The target is a nuclear transport factor 2 family protein from Rhabdothermincola.

Target sequence: MSGPDALARRAAQRYVDAVNDADGERLLALFDEHATLLHPTGRYEGHASIRRFYEEIVFAGRARLRPGRLVAEDRTAMLEFFATSPLADADAAPLRTLDVFTVDGNGAITELVVYYL

Starting binder sequence: SESSSESSREERLAEALEAVKEVAKKRGLDVEKVEEVFNRLVKEGGFKGNFYSYEQLFAEVLEQVEEALEQ

A model of the two together, with the target as the first chain:
Amino acid sequence: MSGPDALARRAAQRYVDAVNDADGERLLALFDEHATLLHPTGRYEGHASIRRFYEEIVFAGRARLRPGRLVAEDRTAMLEFFATSPLADADAAPLRTLDVFTVDGNGAITELVVYYL
Amino acid sequence: SESSSESSREERLAEALEAVKEVAKKRGLDVEKVEEVFNRLVKEGGFKGNFYSYEQLFAEVLEQVEEALEQ
Repeated sequence: MSGPDALARRAAQRYVDAVNDADGERLLALFDEHATLLHPTGRYEGHASIRRFYEEIVFAGRARLRPGRLVAEDRTAMLEFFATSPLADADAAPLRTLDVFTVDGNGAITELVVYYL
Repeated sequence: SESSSESSREERLAEALEAVKEVAKKRGLDVEKVEEVFNRLVKEGGFKGNFYSYEQLFAEVLEQVEEALEQ
């Protein structure tokens, strides 16, 4: 039996895998159809807007996410990432991020907030 | 270390330009305008060489080109 923290933890883990696989369909399936992404580049609401962000920026830039600490409680997961792209300078430090996932009772992501350090 | 990072950045900026031009093609945006806006933003300091600045550059280029087509 999965508890609410297990649902949030699993959603965060599946998110990383889908992004690193550049699999837009699998990624979107993790989000509720009315989900909100709050990202430093903008606010993206719903599947169409979220798909555009990942395809046009994240996948186009061939971003790679290396997960760090993952903490989950109730329907919230907080996951550190170290993000890189071949488009950044080779000597640039990986971008440290904190992603905060909120899931519903089915484990669908309803909100994702991205904080950059 | 000398300007090795700068020559590598020039190569990566060319690659970034090609990537955002491919996005523009898929959206039906004006690819020549993409190059104009991209180069202007880079000249104005819009790319610092880090991960976030590429994201900002892509987002801003696509937004400005899309707005220009709507006018």

Every structure and effect described here comes from a computational model, so each is a plausible prediction that no experiment has checked.

## Step 1: position 12

We begin in the binder's first helix with R to K at position 12, which is predicted to strengthen binding. The arginine lies along the target loop from L87 to A90, forming a salt bridge with D89 and a hydrogen bond to the backbone of A88. The lysine gives up the salt bridge, but still rests on L87 and A88 and hydrogen-bonds to the backbones of both P86 and A88. Its compact charged tip may simply fit these backbone oxygens better. We carry K12 forward.

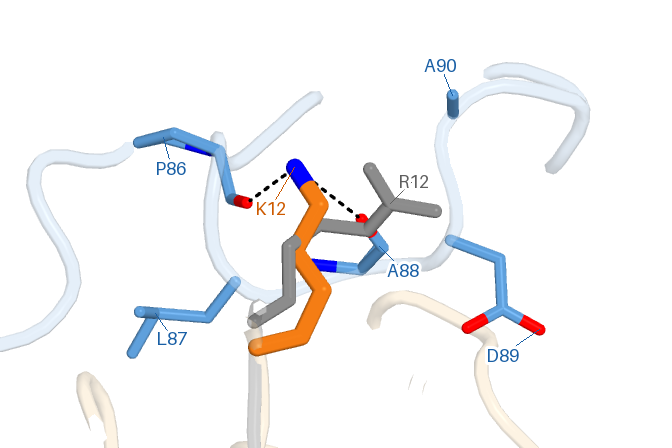
R to K at position 12 beside target residues P86 to A90, with the old side chain gray, the new one orange and the target blue. These views use one predicted model apiece and draw its polar contacts as dashes; the text follows the consensus of the predictions, so the two can differ.

## Step 2: position 54

With Y to V at position 54, in the third helix, predicted binding is unchanged. The tyrosine touches the target's I57, G61, S85 and L87 and hydrogen-bonds to the I57 backbone, while the valine reaches only L87 and A88. The binder's neighboring loop picks up contacts, including F47 against the target's L87, which may offset the missing ring. We keep the tyrosine for now.

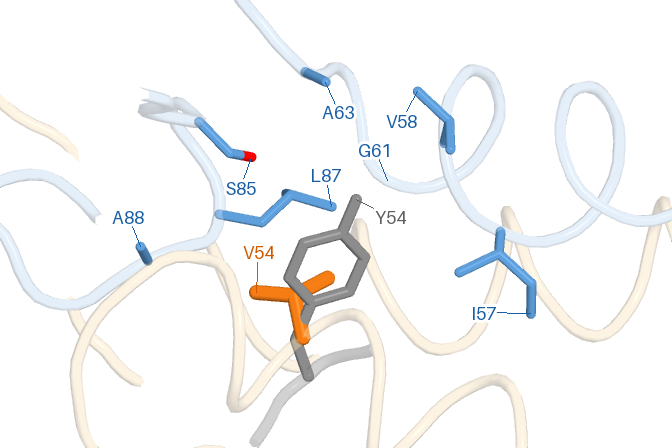
Y to V at position 54, with target residues including I57, G61, L87 and A88.

## Step 3: positions 9, 50 and 59

Next come R to H at position 9, N to D at position 50 and A to V at position 59, and together they leave predicted binding about where it was. The histidine trades a salt bridge with the target's D89 for a hydrogen bond, and position 50 stays at the fringe. The valine settles against the target's T41 and I57, which alanine only grazes. Small effects may be cancelling, and none of the three is kept.

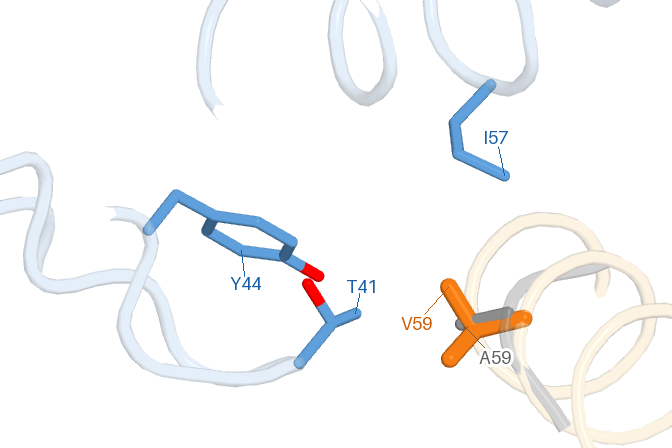
A to V at position 59, with target T41, Y44 and I57.

## Step 4: positions 9, 47 and 48

Combining R to T at position 9, F to L at position 47 and K to I at position 48 brings a large predicted loss. The model can no longer place the binder with confidence. Threonine cannot reproduce the salt bridge from R9 to the target's D89. The two loop residues hardly meet the target to begin with, though they might help shape the binder. We cannot separate these possibilities, and we drop the variant.

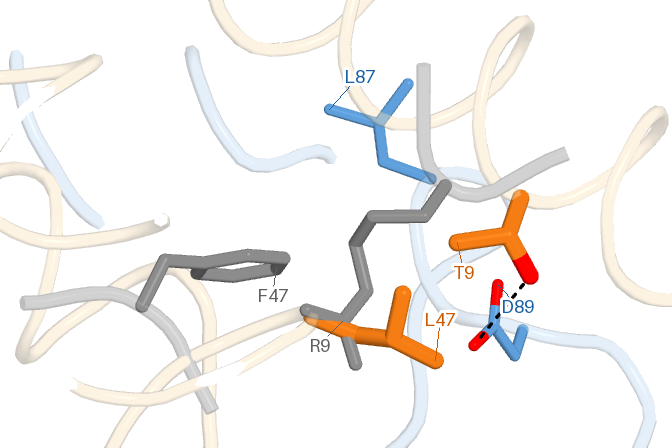
R to T at position 9 and F to L at position 47, with target L87 and D89.

## Step 5: positions 15, 47 and 51

The set of E to Y at position 15, F to S at position 47 and F to W at position 51 is predicted to weaken binding sharply, again with no reliable placement. Tyrosine lacks the charge that pairs the binder's E15 with the target's R62, and serine strips a ring from the loop. Tryptophan enlarges a side chain already nestled among the target's A63, A83, T84, S85 and L95. Any of these could be responsible, and none is adopted.

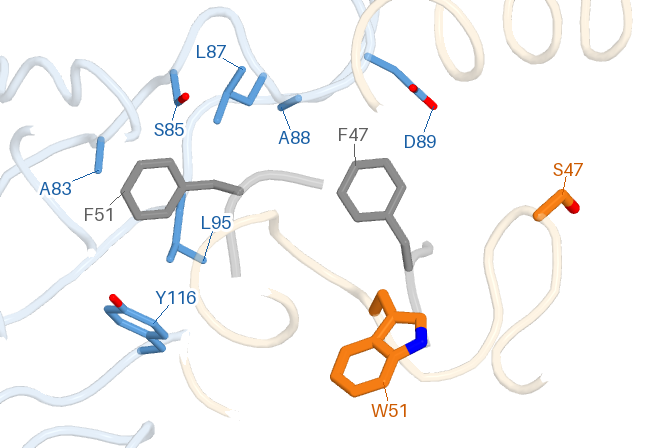
F to W at position 51 and F to S at position 47, with the variant laid onto the earlier design's pose near target A83, S85, L87 and L95.

## Step 6: positions 16, 27 and 49

Now take A to I at position 16, R to K at position 27 and G to M at position 49. This variant is predicted to bind far more weakly. The isoleucine still touches the target's L87, and the lysine keeps the salt bridge to its E56. The methionine, however, loses the backbone hydrogen bond that G49 makes with the target's D89, and the salt bridges from the binder's R9 and E15 disappear too. That suggests a disturbance spreading along the interface, so we stay with the step 1 design.

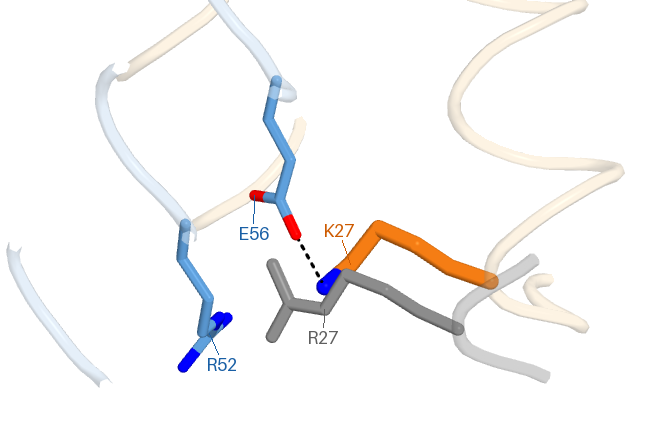
R to K at position 27, with target R52 and E56.

## Step 7: positions 49, 51 and 55

Changing G to Y at position 49, F to I at position 51 and E to V at position 55 is predicted to diminish binding greatly. Neither Y49 nor I51 holds a steady contact, so both the backbone link to the target's D89 and the packing around its A83 and L95 are gone. The valine still touches the target's I57, but cannot hydrogen-bond to Y116 as the glutamate does. This end of the third helix seems to lose its seat, and we discard the set.

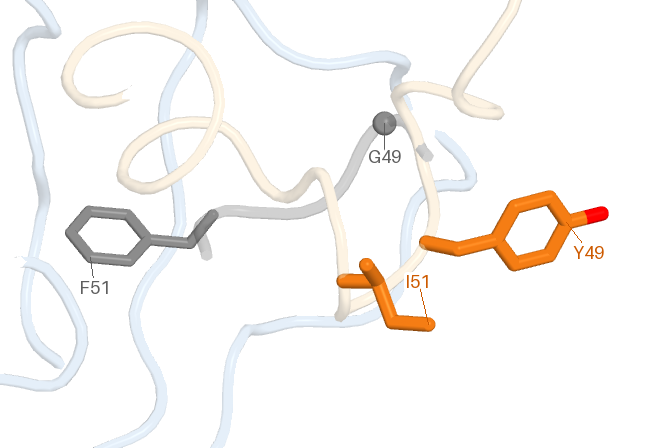
F to I at position 51 and G to Y at position 49, with the old binder laid onto the new pose and no target residue near enough to draw.

## Step 8: position 50

On its own, N to D at position 50 makes no appreciable difference to predicted binding. Both side chains merely brush the target's A88 and A92, so the added negative charge appears to have little to interact with. The asparagine stays.

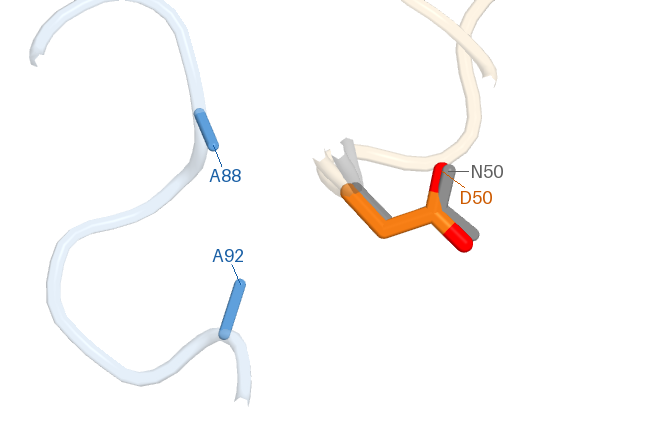
N to D at position 50, with target A88 and A92.

## Step 9: positions 49, 51 and 54

A heavy predicted loss follows from G to L at position 49, F to R at position 51 and Y to F at position 54. The binder's placement becomes uncertain, so we can reason only from the old contacts. Arginine brings a charge to the largely nonpolar site of F51, phenylalanine lacks the hydroxyl that can bond to the target's I57 backbone, and leucine replaces the glycine next to its D89. We keep none of them.

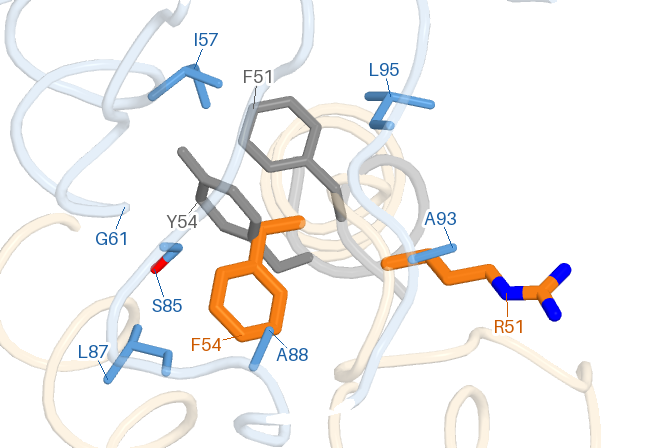
F to R at position 51 and Y to F at position 54, with target residues including I57, S85, L87 and L95.

## Step 10: position 49

Here G to L at position 49 is made alone, and predicted binding is severely reduced, with no trustworthy arrangement of the complex. This substitution is therefore enough to account for a loss like the previous one. Glycine has no side chain and can adopt backbone angles that other residues find costly. Either property may be what lets the binder's loop bond to the backbone of the target's D89. G49 stays.

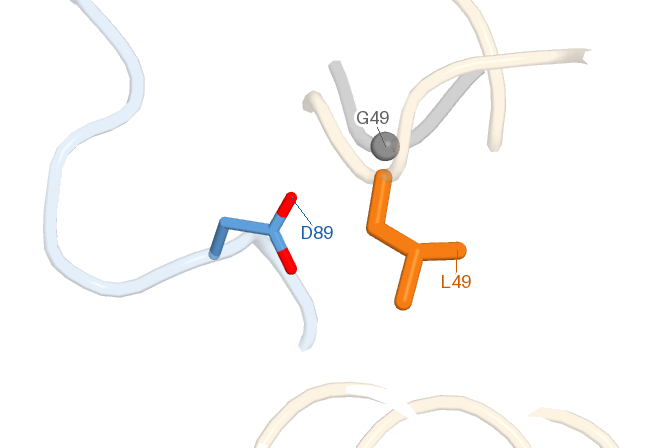
G to L at position 49, with target D89.

## Step 11: positions 52, 54 and 55

In the third helix, Y to A at position 52, Y to V at position 54 and E to I at position 55 together give a predicted gain. Hydrogen bonds to the target's P40 and I57 backbones and to its Y116 all go. In their place is nonpolar packing: A52 on the target's Y116, V54 on G61, L87 and A88, and I55 on I57. The binder's F58 and A59 also gain contacts, with G61 and I57 respectively.

Perhaps the trimmed helix sits more snugly, with fewer polar groups to pull out of water. Since V54 alone was neutral in step 2, the gain seems to need at least one of the other substitutions. All three enter the best design so far.

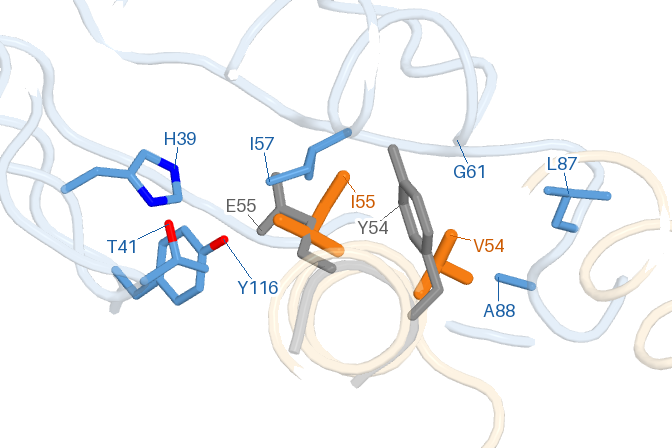
Y to V at position 54 and E to I at position 55, with target residues including I57, G61, L87 and Y116.

## Step 12: position 52

Going from A to M at position 52 is predicted to weaken binding. The methionine keeps contact with the target's Y116 and adds L95, but farther along the helix, the binder's V54, F58 and A59 lose their respective contacts with A88, L87 and I57. In this trimmed helix, a longer side chain may win a local contact by shifting its neighbors out of place. We retain the alanine.

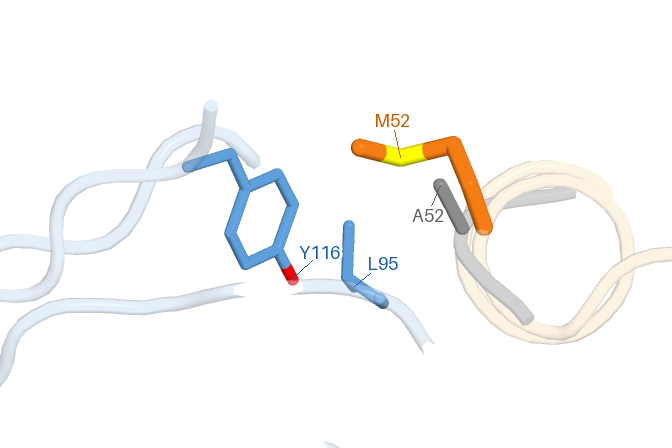
A to M at position 52, with target L95 and Y116.

## Step 13: positions 9, 27 and 54

With R to K at position 9, R to Q at position 27 and V to Y at position 54, the design is predicted to bind much more weakly. The lysine preserves the salt bridge to the target's D89, but the neutral glutamine forfeits the one to E56. The returning tyrosine now bonds to the target's L87 backbone instead of I57, and the binder's F51 slips off L95. Both the lost charge pair and the rearranged packing could contribute. The step 11 design stands.

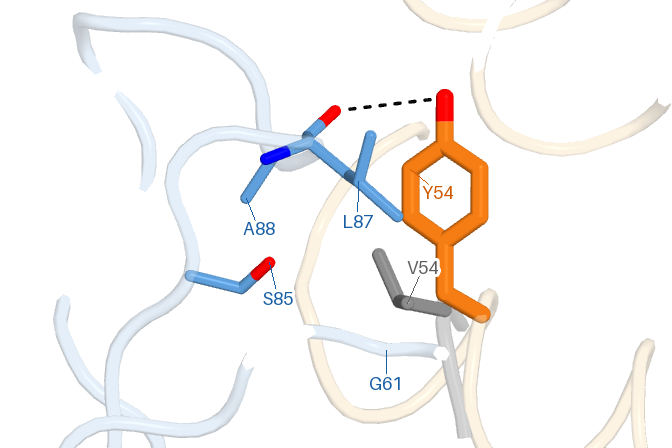
V to Y at position 54, with target G61, S85, L87 and A88.

## Step 14: positions 9, 23 and 49

The substitutions R to N at position 9, V to R at position 23 and G to N at position 49 produce a steep predicted loss. N9 gives up the salt bridge to the target's D89, while R23 forms a new one with the target's E55. N49 keeps the backbone hydrogen bond to D89, so that bond alone does not secure the interface. The binder's V54 and F58 lose contacts with the target's A88 and L87, but the contacts do not single out a cause. We set all three aside.

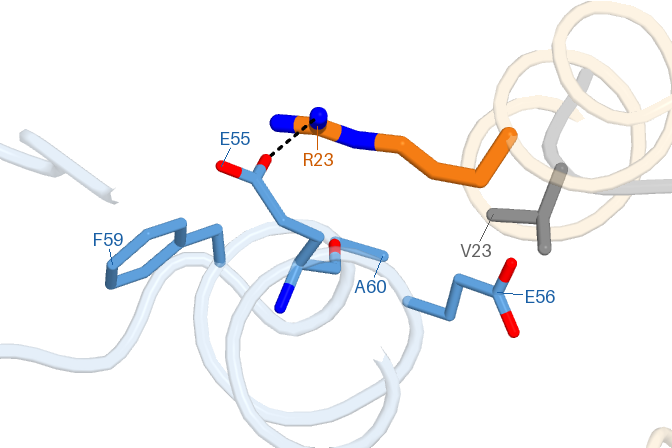
V to R at position 23, with target E55, E56, F59 and A60.

## Step 15: positions 19, 51 and 59

Together, A to V at position 19, F to W at position 51 and A to V at position 59 are predicted to boost binding. V19 rests on the target's A60, which alanine scarcely reaches. W51 occupies the phenylalanine's site among the target's A63, A83, S85 and L95 and extends to G61, while V59 lies against T41 and I57. A few contacts elsewhere are lost, but the larger nonpolar side chains probably fill the interface better.

No one substitution can take the credit, though we do learn that tryptophan can fit here, despite its presence in step 5. We carry all three forward.

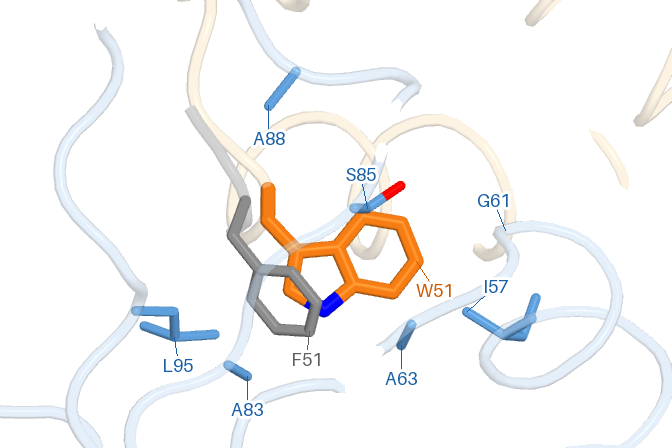
F to W at position 51, with target residues including G61, A63, A83, S85 and L95.

## Step 16: position 56

Predicted binding holds steady after Q to S at position 56. Each of these polar side chains only skims the target's T41, so shortening it probably takes little from the interface. We leave the glutamine in place.

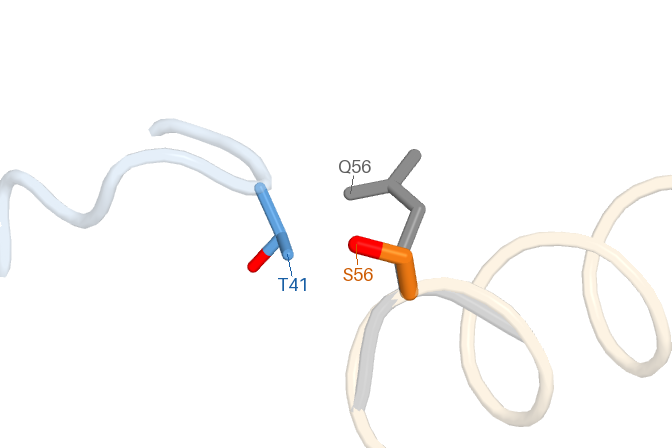
Q to S at position 56, with target T41.

## Step 17: positions 15, 23 and 52

Making E to F at position 15, V to L at position 23 and A to H at position 52 is predicted to reduce binding drastically, and the model finds no convincing placement. As in step 5, an aromatic ring replaces the salt-bridge partner of the target's R62. Leucine adds bulk beside the target's E56, and histidine puts a polar ring where alanine meets L95 and Y116. Each is a plausible liability, and we keep the step 15 design.

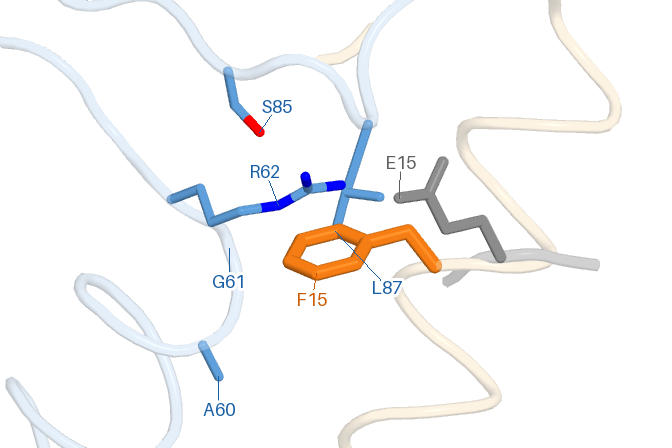
E to F at position 15, with the variant laid onto the earlier design's pose near target A60, R62 and L87.

## Step 18: positions 47, 49 and 50

In the binder's loop, F to W at position 47, G to V at position 49 and N to W at position 50 lead to a major predicted loss. Neither tryptophan finds a firm contact. The valine touches the target's A88 and D89 but lacks the glycine's backbone hydrogen bond, and the binder's V54 and F58 both come off L87. This fits the idea that the loop needs its glycine, although the tryptophans may add to the cost. The variant is dropped.

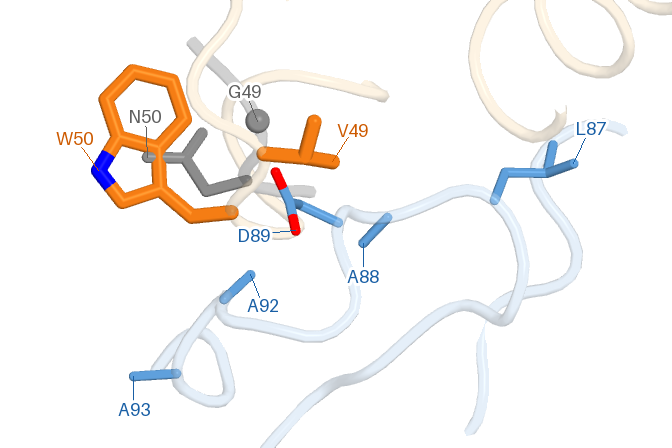
G to V at position 49 and N to W at position 50, with target L87, A88, D89, A92 and A93.

## What this target wants

The best design overall is the one from step 15, carrying K12, V19, W51, A52, V54, I55 and V59. It is predicted to bind far more tightly than the starting design, and its interface is modelled with confidence.

Final binder sequence: SESSSESSREEKLAEALEVVKEVAKKRGLDVEKVEEVFNRLVKEGGFKGNWASVIQLFVEVLEQVEEALEQ

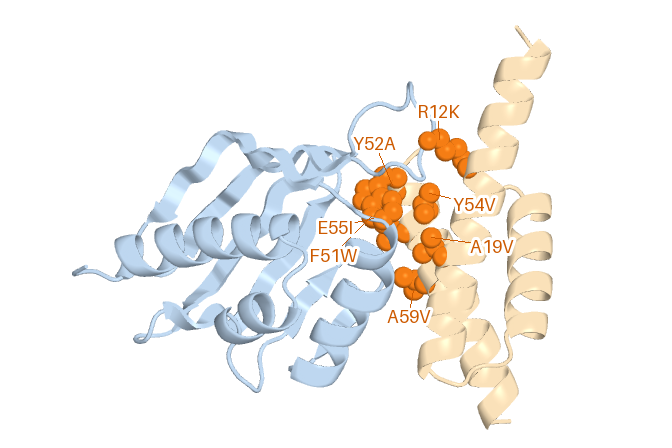
The final complex, with the target pale blue, the binder pale orange and the side chains that differ from the start as orange spheres.

The predictions favor a nonpolar face on the binder's third helix. That means a large aromatic residue at position 51 against the target's A63, A83 and L95, a small one at 52 beside Y116, and branched aliphatic residues at 54, 55 and 59 against L87, I57 and T41. The binder's F58, never varied, spans the target's I57 and L87. Most of these preferences come from grouped substitutions, so they are best read as a working combination.

On the first helix, the predictions favor lysine at position 12 for the backbone of the target's P86 and A88. The best design also has valines at 19 and 23 against the target's A60 and E56, and keeps salt bridges from its R9, E15 and R27 to the target's D89, R62 and E56. Those charges were never tested singly, and histidine at 9 was tolerated in one combination. Positions 50 and 56 accept the modest polar changes tried.

Above all, the predictions favor glycine at position 49, next to the target's D89, since every variant that replaces it shows a large predicted loss. They also argue against lengthening position 52 once the helix is trimmed, and against gaining a local contact at the cost of the packing around the target's I57 and L87.